The target is a peptidase C39-like domain-containing protein from Bacillota.

Target sequence: MKYINQLEHRDIPYEHNLDHGGVPEEKRNVAAAGCGPSCLCMMVDALTLSTYELTDCLKLSNEVGANREIGTSLKILGPVVAEKFNLNYGETSDLNELKAHLAKGGLAIANSGGGREGYTGVFTHGGHYILVVSADDNEACILDPSYKEGKYEEPGRDGKARAVDGFVYCSLKVLAEDCANRTPSYYLFSRKH

Starting binder sequence: MKLSKEEKEKIIKALAKIRFINYHIRVLIKGFGGKPSAEADKLDKILFKLSEAIDKIIEELSK

The two are predicted to dock like this:
């Protein structure tokens, strides 16, 4: 199973389907806008024997109009990728549904809105996607496509997430709080049986 | 004799832990930021089949 860090791919262009003149040229790349495609490619590699290249995912995103002004819409791209790889697709904002899905071997892409008045975002200040690969009753394990050393030690994040060997762990409460300002909070993917 | 709901839940939790360790191994053999190798790809395909088997058992127990 591959890990994709979007920050390593600033040289890969990723154009927006809707550009209202507000997206700077330096942000038209994977490092700035590629978290959705990065998570989808990791998910496909986890659930199938297919290799889904990041550049193919970016192309599909543009073909279906998913790369909006604020980033990739997984509400648009998620179901298209699921159909392409013969996977089940779902959406939920219910943490119990997320836990049940993960317990059955599914994966989720968490739709973190992060920071807001009275709350400091753990995974992002303003919007990000992360891949949830498992959870137990208390803790989620995450592959964060924008991980860098020190990310979870920023002011207001202390003790809320920890990185061990490139895996990121946080409580289910922290995950839910970081995603509470996004609907759906979780995009669900699983193998068909 | 059938497994109880409680027994099935305990087994599913144990299988989920194995699946998590399996994902850990699959990422480690590819390396964070590393390039894939033919050996790593071969091992990953074997571990993928293990993940499929775990998911099939969980599905059967969830019926």

All structures and binding outcomes here are computed predictions, and none comes from an experiment.

## Trial 1

Problem. The starting binder is the reference. Its His24 packs against target Phe167 and hydrogen-bonds to target Tyr169, while its Asp44 hydrogen-bonds to target Met1's backbone, near the like-charged target Asp45. With His24→Ile and Asp44→Ile, would binding suffer?

Solution. Yes, predicted binding suffers, and no reliable pose emerges. Isoleucine's side chain cannot form hydrogen bonds, so losing either polar contact may be responsible.

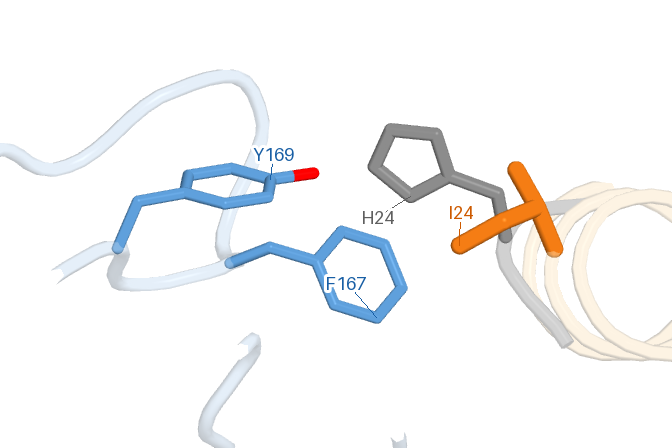
His24→Ile beside target Phe167 and Tyr169, with the old side chain gray, the new one orange and target residues blue. Here and below, any dashes link polar atoms that lie close in one sampled model; the description keeps to bonds found in a majority of the models.

## Trial 2

Problem. The binder's loop residue Phe32 rests on target Tyr3, Asp165, Gly166 and Phe167, and its Phe48 on target Leu47, Thr48, Leu49 and Arg191. Is binding diminished by Phe32→Met with Phe48→Glu?

Solution. Yes, it is predicted to be greatly diminished, with no dependable pose. Methionine stays hydrophobic, so the likelier cause is glutamate's charge against the target's leucines.

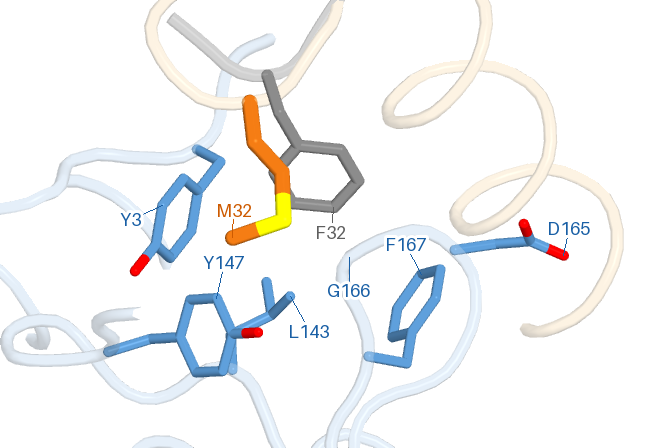
Phe32→Met with target Tyr3, Asp165, Gly166 and Phe167.

## Trial 3

Problem. In the binder's second helix, Glu52 lies against target Arg191, and Ile58 grazes target Ala103 and Lys104. What happens with Glu52→Asn and Ile58→Val?

Solution. Predicted binding is roughly unchanged, so the reference stays. Asn52 hydrogen-bonds to target Arg191, and Val58 brushes target Ala103. Both positions seem peripheral.

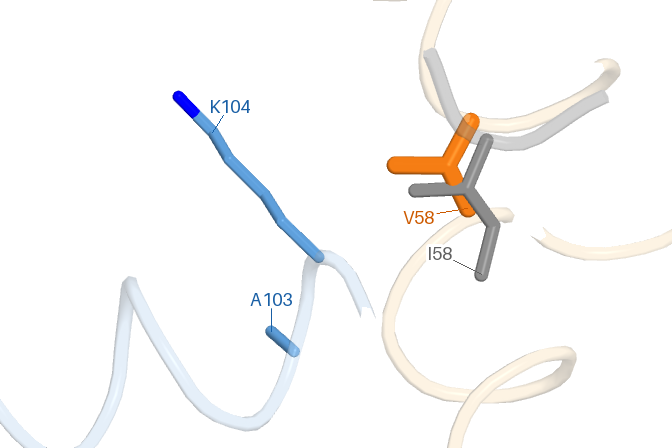
Ile58→Val near target Ala103 and Lys104.

## Trial 4

Problem. In the binder's first helix, Phe20 covers target Ser134, Cys141 and Tyr169, and His24 meets target Phe167 and Tyr169. Would Phe20→Lys with His24→Asn improve on the reference?

Solution. Yes, a large improvement is predicted, and this becomes the reference. Lys20 lies along target Ser134 and Tyr169, Asn24 preserves histidine's contacts, hydrogen bond included, and binder Leu28 now reaches target Phe167. Lysine may suit the nearby acidic target Asp136, and the smaller asparagine may let the helix settle closer, but their effects cannot be separated.

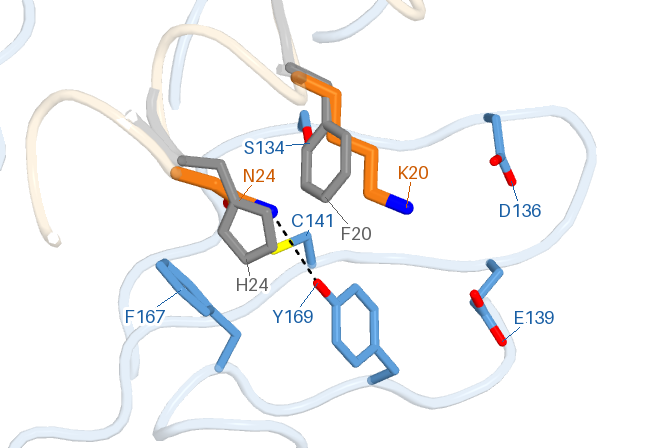
Phe20→Lys and His24→Asn with target Ser134, Asp136, Phe167 and Tyr169.

## Trial 5

Problem. Binder Lys30 leans on target Met1, and binder Phe32 now contacts target Tyr3, Leu143, Asp165, Gly166 and Phe167. Is Lys30→His with Phe32→Met harmful or helpful?

Solution. Helpful, the prediction says, and both changes enter the reference. His30 contacts target Met1 and Lys2 and hydrogen-bonds to Met1's backbone, while Met32 keeps only target Tyr3 and Gly166. Binder Tyr23 gains target Val133, though binder Lys20 loses target Ser134, and binder Phe48 and Ser51 leave target Arg191. A better fit around the target's N-terminus may outweigh these losses. Tolerance of Met32 also points to Glu48 as the trouble in trial 2.

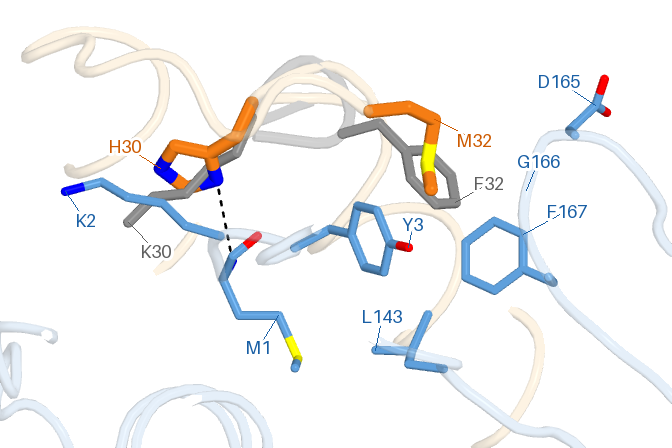
Lys30→His and Phe32→Met with target Met1, Lys2, Tyr3 and Gly166.

## Trial 6

Problem. Binder His30 engages target Met1 and Lys2, while binder Ile58 skims target Ala103. Does His30→Lys with Ile58→Ser favour or disfavour binding?

Solution. It is predicted to do neither, and the reference stands. Lys30 still touches target Met1 but lacks the hydrogen bond, and Ser58 remains marginal. Among other shifts, binder Lys17 gains a salt bridge to target Asp136, and binder Arg19 loses its bond to target Leu102. Such trades may cancel, and histidine's bond seems dispensable.

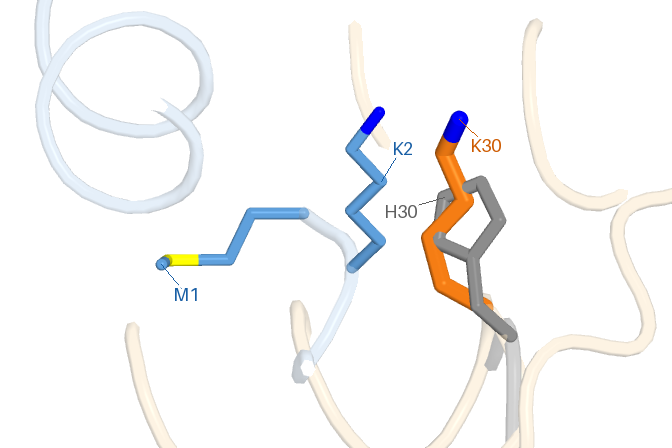
His30→Lys beside target Met1 and Lys2.

## Trial 7

Problem. Binder Arg19 hydrogen-bonds to the backbone of target Leu102 and Ala103 and rests on target Gly105. Binder Glu52 now only grazes target Arg191. With Arg19→Lys and Glu52→Phe, would binding suffer?

Solution. Yes, severely in the prediction, which finds no convincing pose. Arginine's broad guanidinium group can bridge carbonyls at a helix end, which lysine probably does less well. The bulky Phe52 could also contribute.

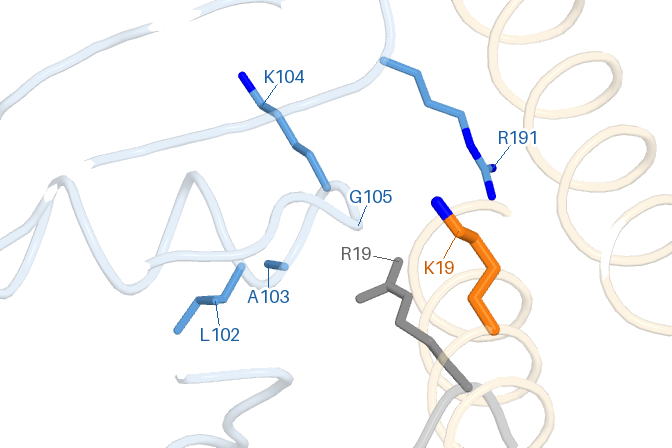
Arg19→Lys with target Leu102, Ala103 and Gly105.

## Trial 8

Problem. Binder Met32 sits against target Tyr3 and Gly166, and binder Lys45 against target Leu49. Is binding diminished by Met32→Leu with Lys45→Phe?

Solution. Yes, the computed loss is large. Leu32 exchanges target Tyr3 for Asp165, while Phe45 keeps target Leu49. Both phenylalanine and methionine at binder position 32 reach target Tyr3, so that contact may matter, though Phe45 is not cleared.

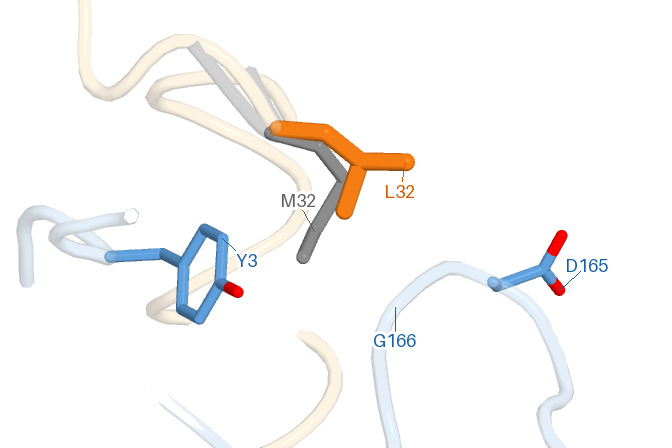
Met32→Leu with target Tyr3, Asp165 and Gly166.

## Trial 9

Problem. Binder Lys17 brushes target Asp136, and binder Val27 nestles against target Met1 and Phe167. What happens with Lys17→Asn and Val27→Thr?

Solution. Predicted binding gets much weaker. Asn17 has no lasting contact, and Thr27 keeps target Phe167 but loses Met1. Threonine resembles valine in shape, so its hydroxyl may be unwelcome in this hydrophobic spot. Losing a positive charge near target Asp136 could also count.

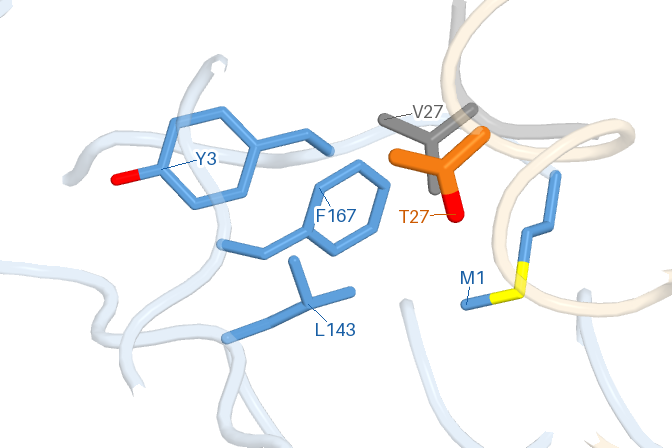
Val27→Thr with target Met1 and Phe167.

## Trial 10

Problem. Binder His30 contacts target Met1 and Lys2, and the binder's loop residue Gly34 lightly touches target Lys2 and Tyr3. Would His30→Tyr with Gly34→Asn improve on the reference?

Solution. No, the two are predicted to be roughly equal. Tyr30 covers the same target residues without the hydrogen bond, and Asn34 rests on target Lys2. Packing at binder position 30 may be enough.

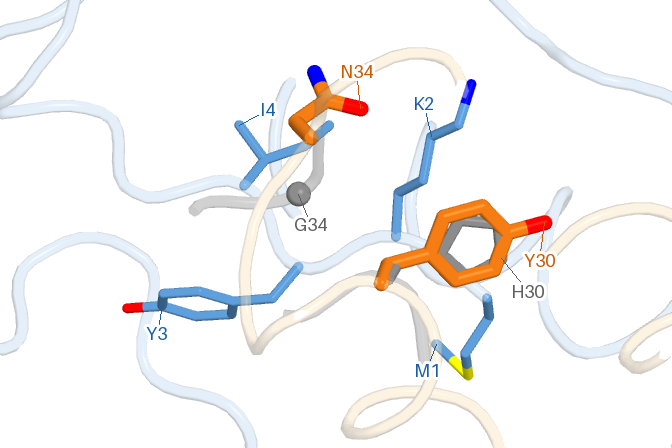
His30→Tyr and Gly34→Asn with target Met1, Lys2 and Tyr3.

## Trial 11

Problem. Binder Val27 contacts target Met1 and Phe167, and binder Asp44 hydrogen-bonds to that methionine's backbone. Is Val27→Ile with Asp44→Pro harmful or helpful?

Solution. Very harmful, according to the prediction. Ile27 adds target Leu143, but Pro44 makes no stable contact. Binder His30 also loses its hydrogen bond, and binder Met32 leaves target Tyr3 and Gly166. Proline removes a polar anchor and may distort the second helix, or the larger isoleucine may displace its neighbours.

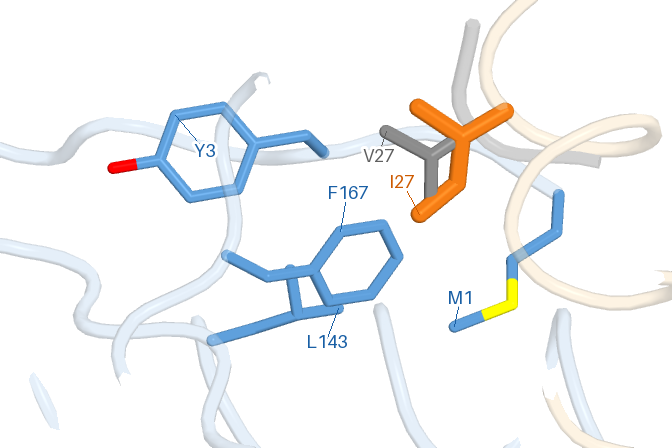
Val27→Ile with target Met1, Leu143 and Phe167.

## Trial 12

Problem. Binder Gly34 skirts target Lys2 and Tyr3, and binder Glu52 skirts target Arg191. Does Gly34→Ala with Glu52→Leu favour or disfavour binding?

Solution. Neither, as modelled. Ala34 has no consistent contact, and Leu52 lies against target Arg191. As in trial 3, binder position 52 appears not to need a negative charge.

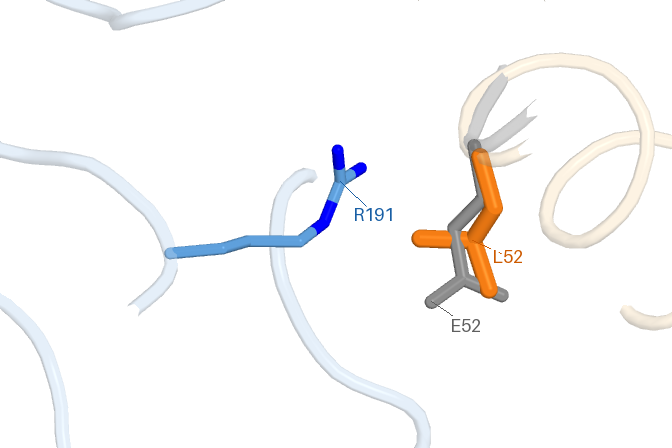
Glu52→Leu beside target Arg191.

## Trial 13

Problem. Binder Gly34 sits at the edge of target Lys2 and Tyr3, while binder Phe48 covers target Leu47, Thr48 and Leu49. With Gly34→Met and Phe48→Val, would binding suffer?

Solution. Yes, predicted binding falls sharply, leaving no credible pose. Binder position 34 has tolerated asparagine and alanine, so suspicion falls on Val48, which is hydrophobic but probably too small to replace the ring.

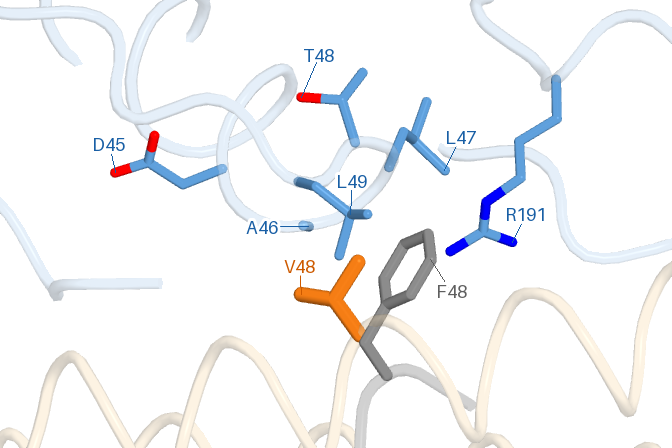
Phe48→Val with target Leu47, Thr48 and Leu49.

## Trial 14

Problem. Binder Val27 fits against target Met1 and Phe167, and binder Gly34 hardly meets target Lys2 and Tyr3. Is binding diminished by Val27→Gln with Gly34→Ser?

Solution. Yes, it is expected to be greatly diminished, and the pose is uncertain. Serine is a modest change at a fairly tolerant position. The longer, polar glutamine more likely disrupts a snug hydrophobic site.

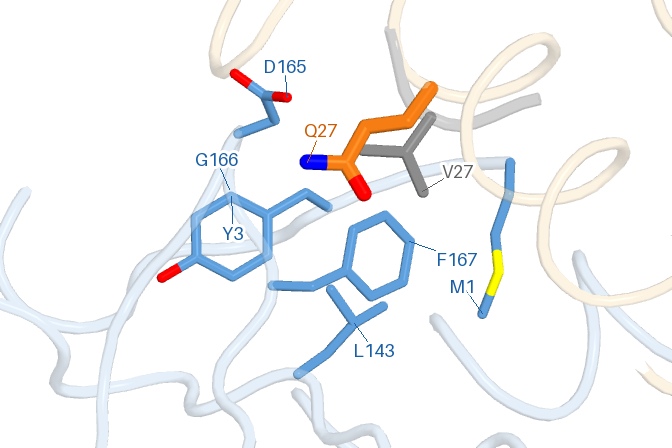
Val27→Gln with target Met1, Leu143 and Phe167.

## Trial 15

Problem. Binder Leu28 rests on target Phe167, and binder Glu52 just reaches target Arg191. What happens with Leu28→Asp and Glu52→Lys?

Solution. Predicted binding gets far weaker, with no trustworthy pose. Asp28 would put a negative charge beside target Phe167 and Asp165, while Lys52 would bring a positive one toward target Arg191. Either mismatch could explain the loss.

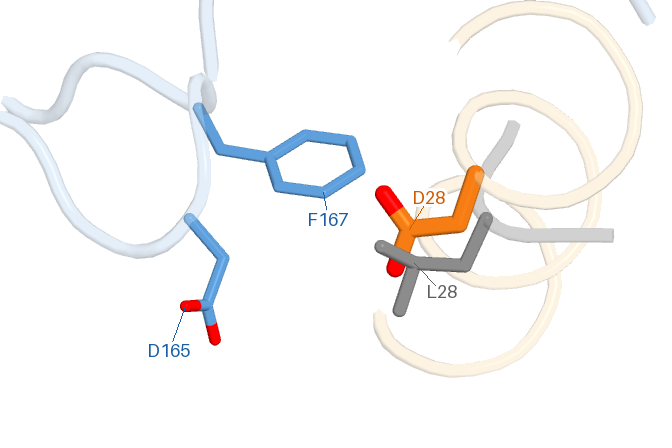
Leu28→Asp laid onto the reference's pose, near target Asp165 and Phe167.

## Trial 16

Problem. Binder Lys17 lies at the fringe of target Asp136. Binder Arg26 hydrogen-bonds to the backbone of target Asp45 and Ala46, packs against Ala46, and shares a backbone-to-backbone bond with target Met1. Would Lys17→Phe with Arg26→Lys improve on the reference?

Solution. No, a large step backward is predicted. Phe17 finds no steady partner. Lys26 holds target Met1 but loses Asp45 and Ala46, and binder Tyr23 slips off target Met1. Charge alone probably cannot replace arginine's hydrogen bonds, although losing Lys17 may contribute.

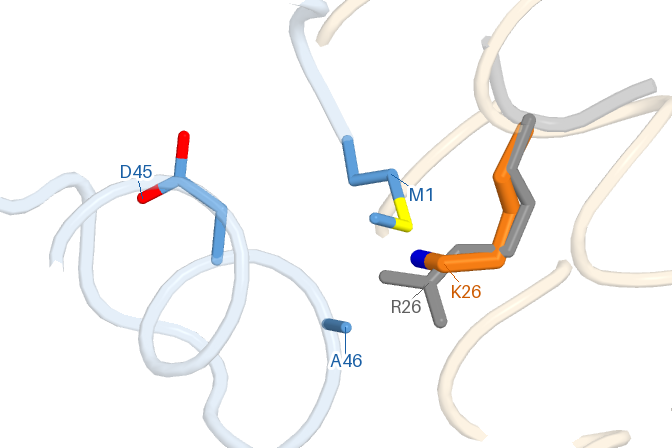
Arg26→Lys with target Met1, Asp45 and Ala46.

## What the target wants

The best design comes from trial 5 and carries Phe20→Lys, His24→Asn, Lys30→His and Phe32→Met. It is predicted to bind far better than the start.

Final binder sequence: MKLSKEEKEKIIKALAKIRKINYNIRVLIHGMGGKPSAEADKLDKILFKLSEAIDKIIEELSK

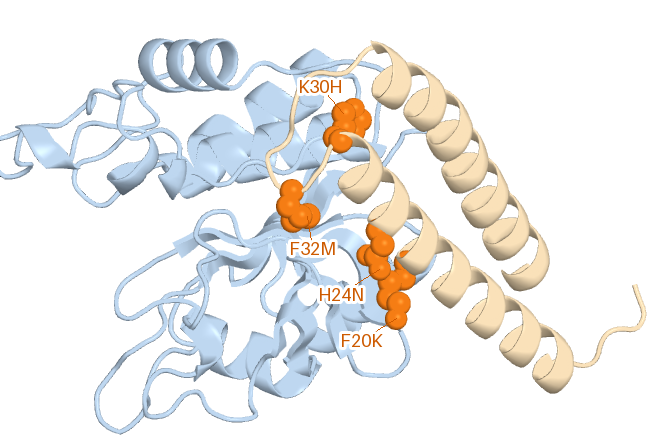
The final complex, with the target pale blue, the binder pale orange and the changed side chains as orange spheres.

Since changes came in pairs, individual preferences are inferences. The predictions favour a binder that surrounds target Met1 with Tyr23, Arg26, a compact hydrophobic Val27 and a hydrogen-bonding Asp44. They favour arginines at binder positions 19 and 26 to grip the target's backbone, and a large hydrophobic Phe48 over target Leu47 to Leu49.

Around target Phe167 and Tyr169, the binder does best with a small polar Asn24, a nonpolar Leu28 and Lys20, which forms a salt bridge with target Asp136 in the final model. Binder Met32 reaches target Tyr3, while binder Lys13 and Asp55, never varied, pair with target Asp137 and Arg191.

Binder positions 30, 34, 52 and 58 accept some variety. The predictions argue against polar or charged groups in the hydrophobic contacts at binder positions 27, 28 and 48, against shrinking Phe48, against swapping either arginine for lysine, and against removing Asp44's hydrogen bond.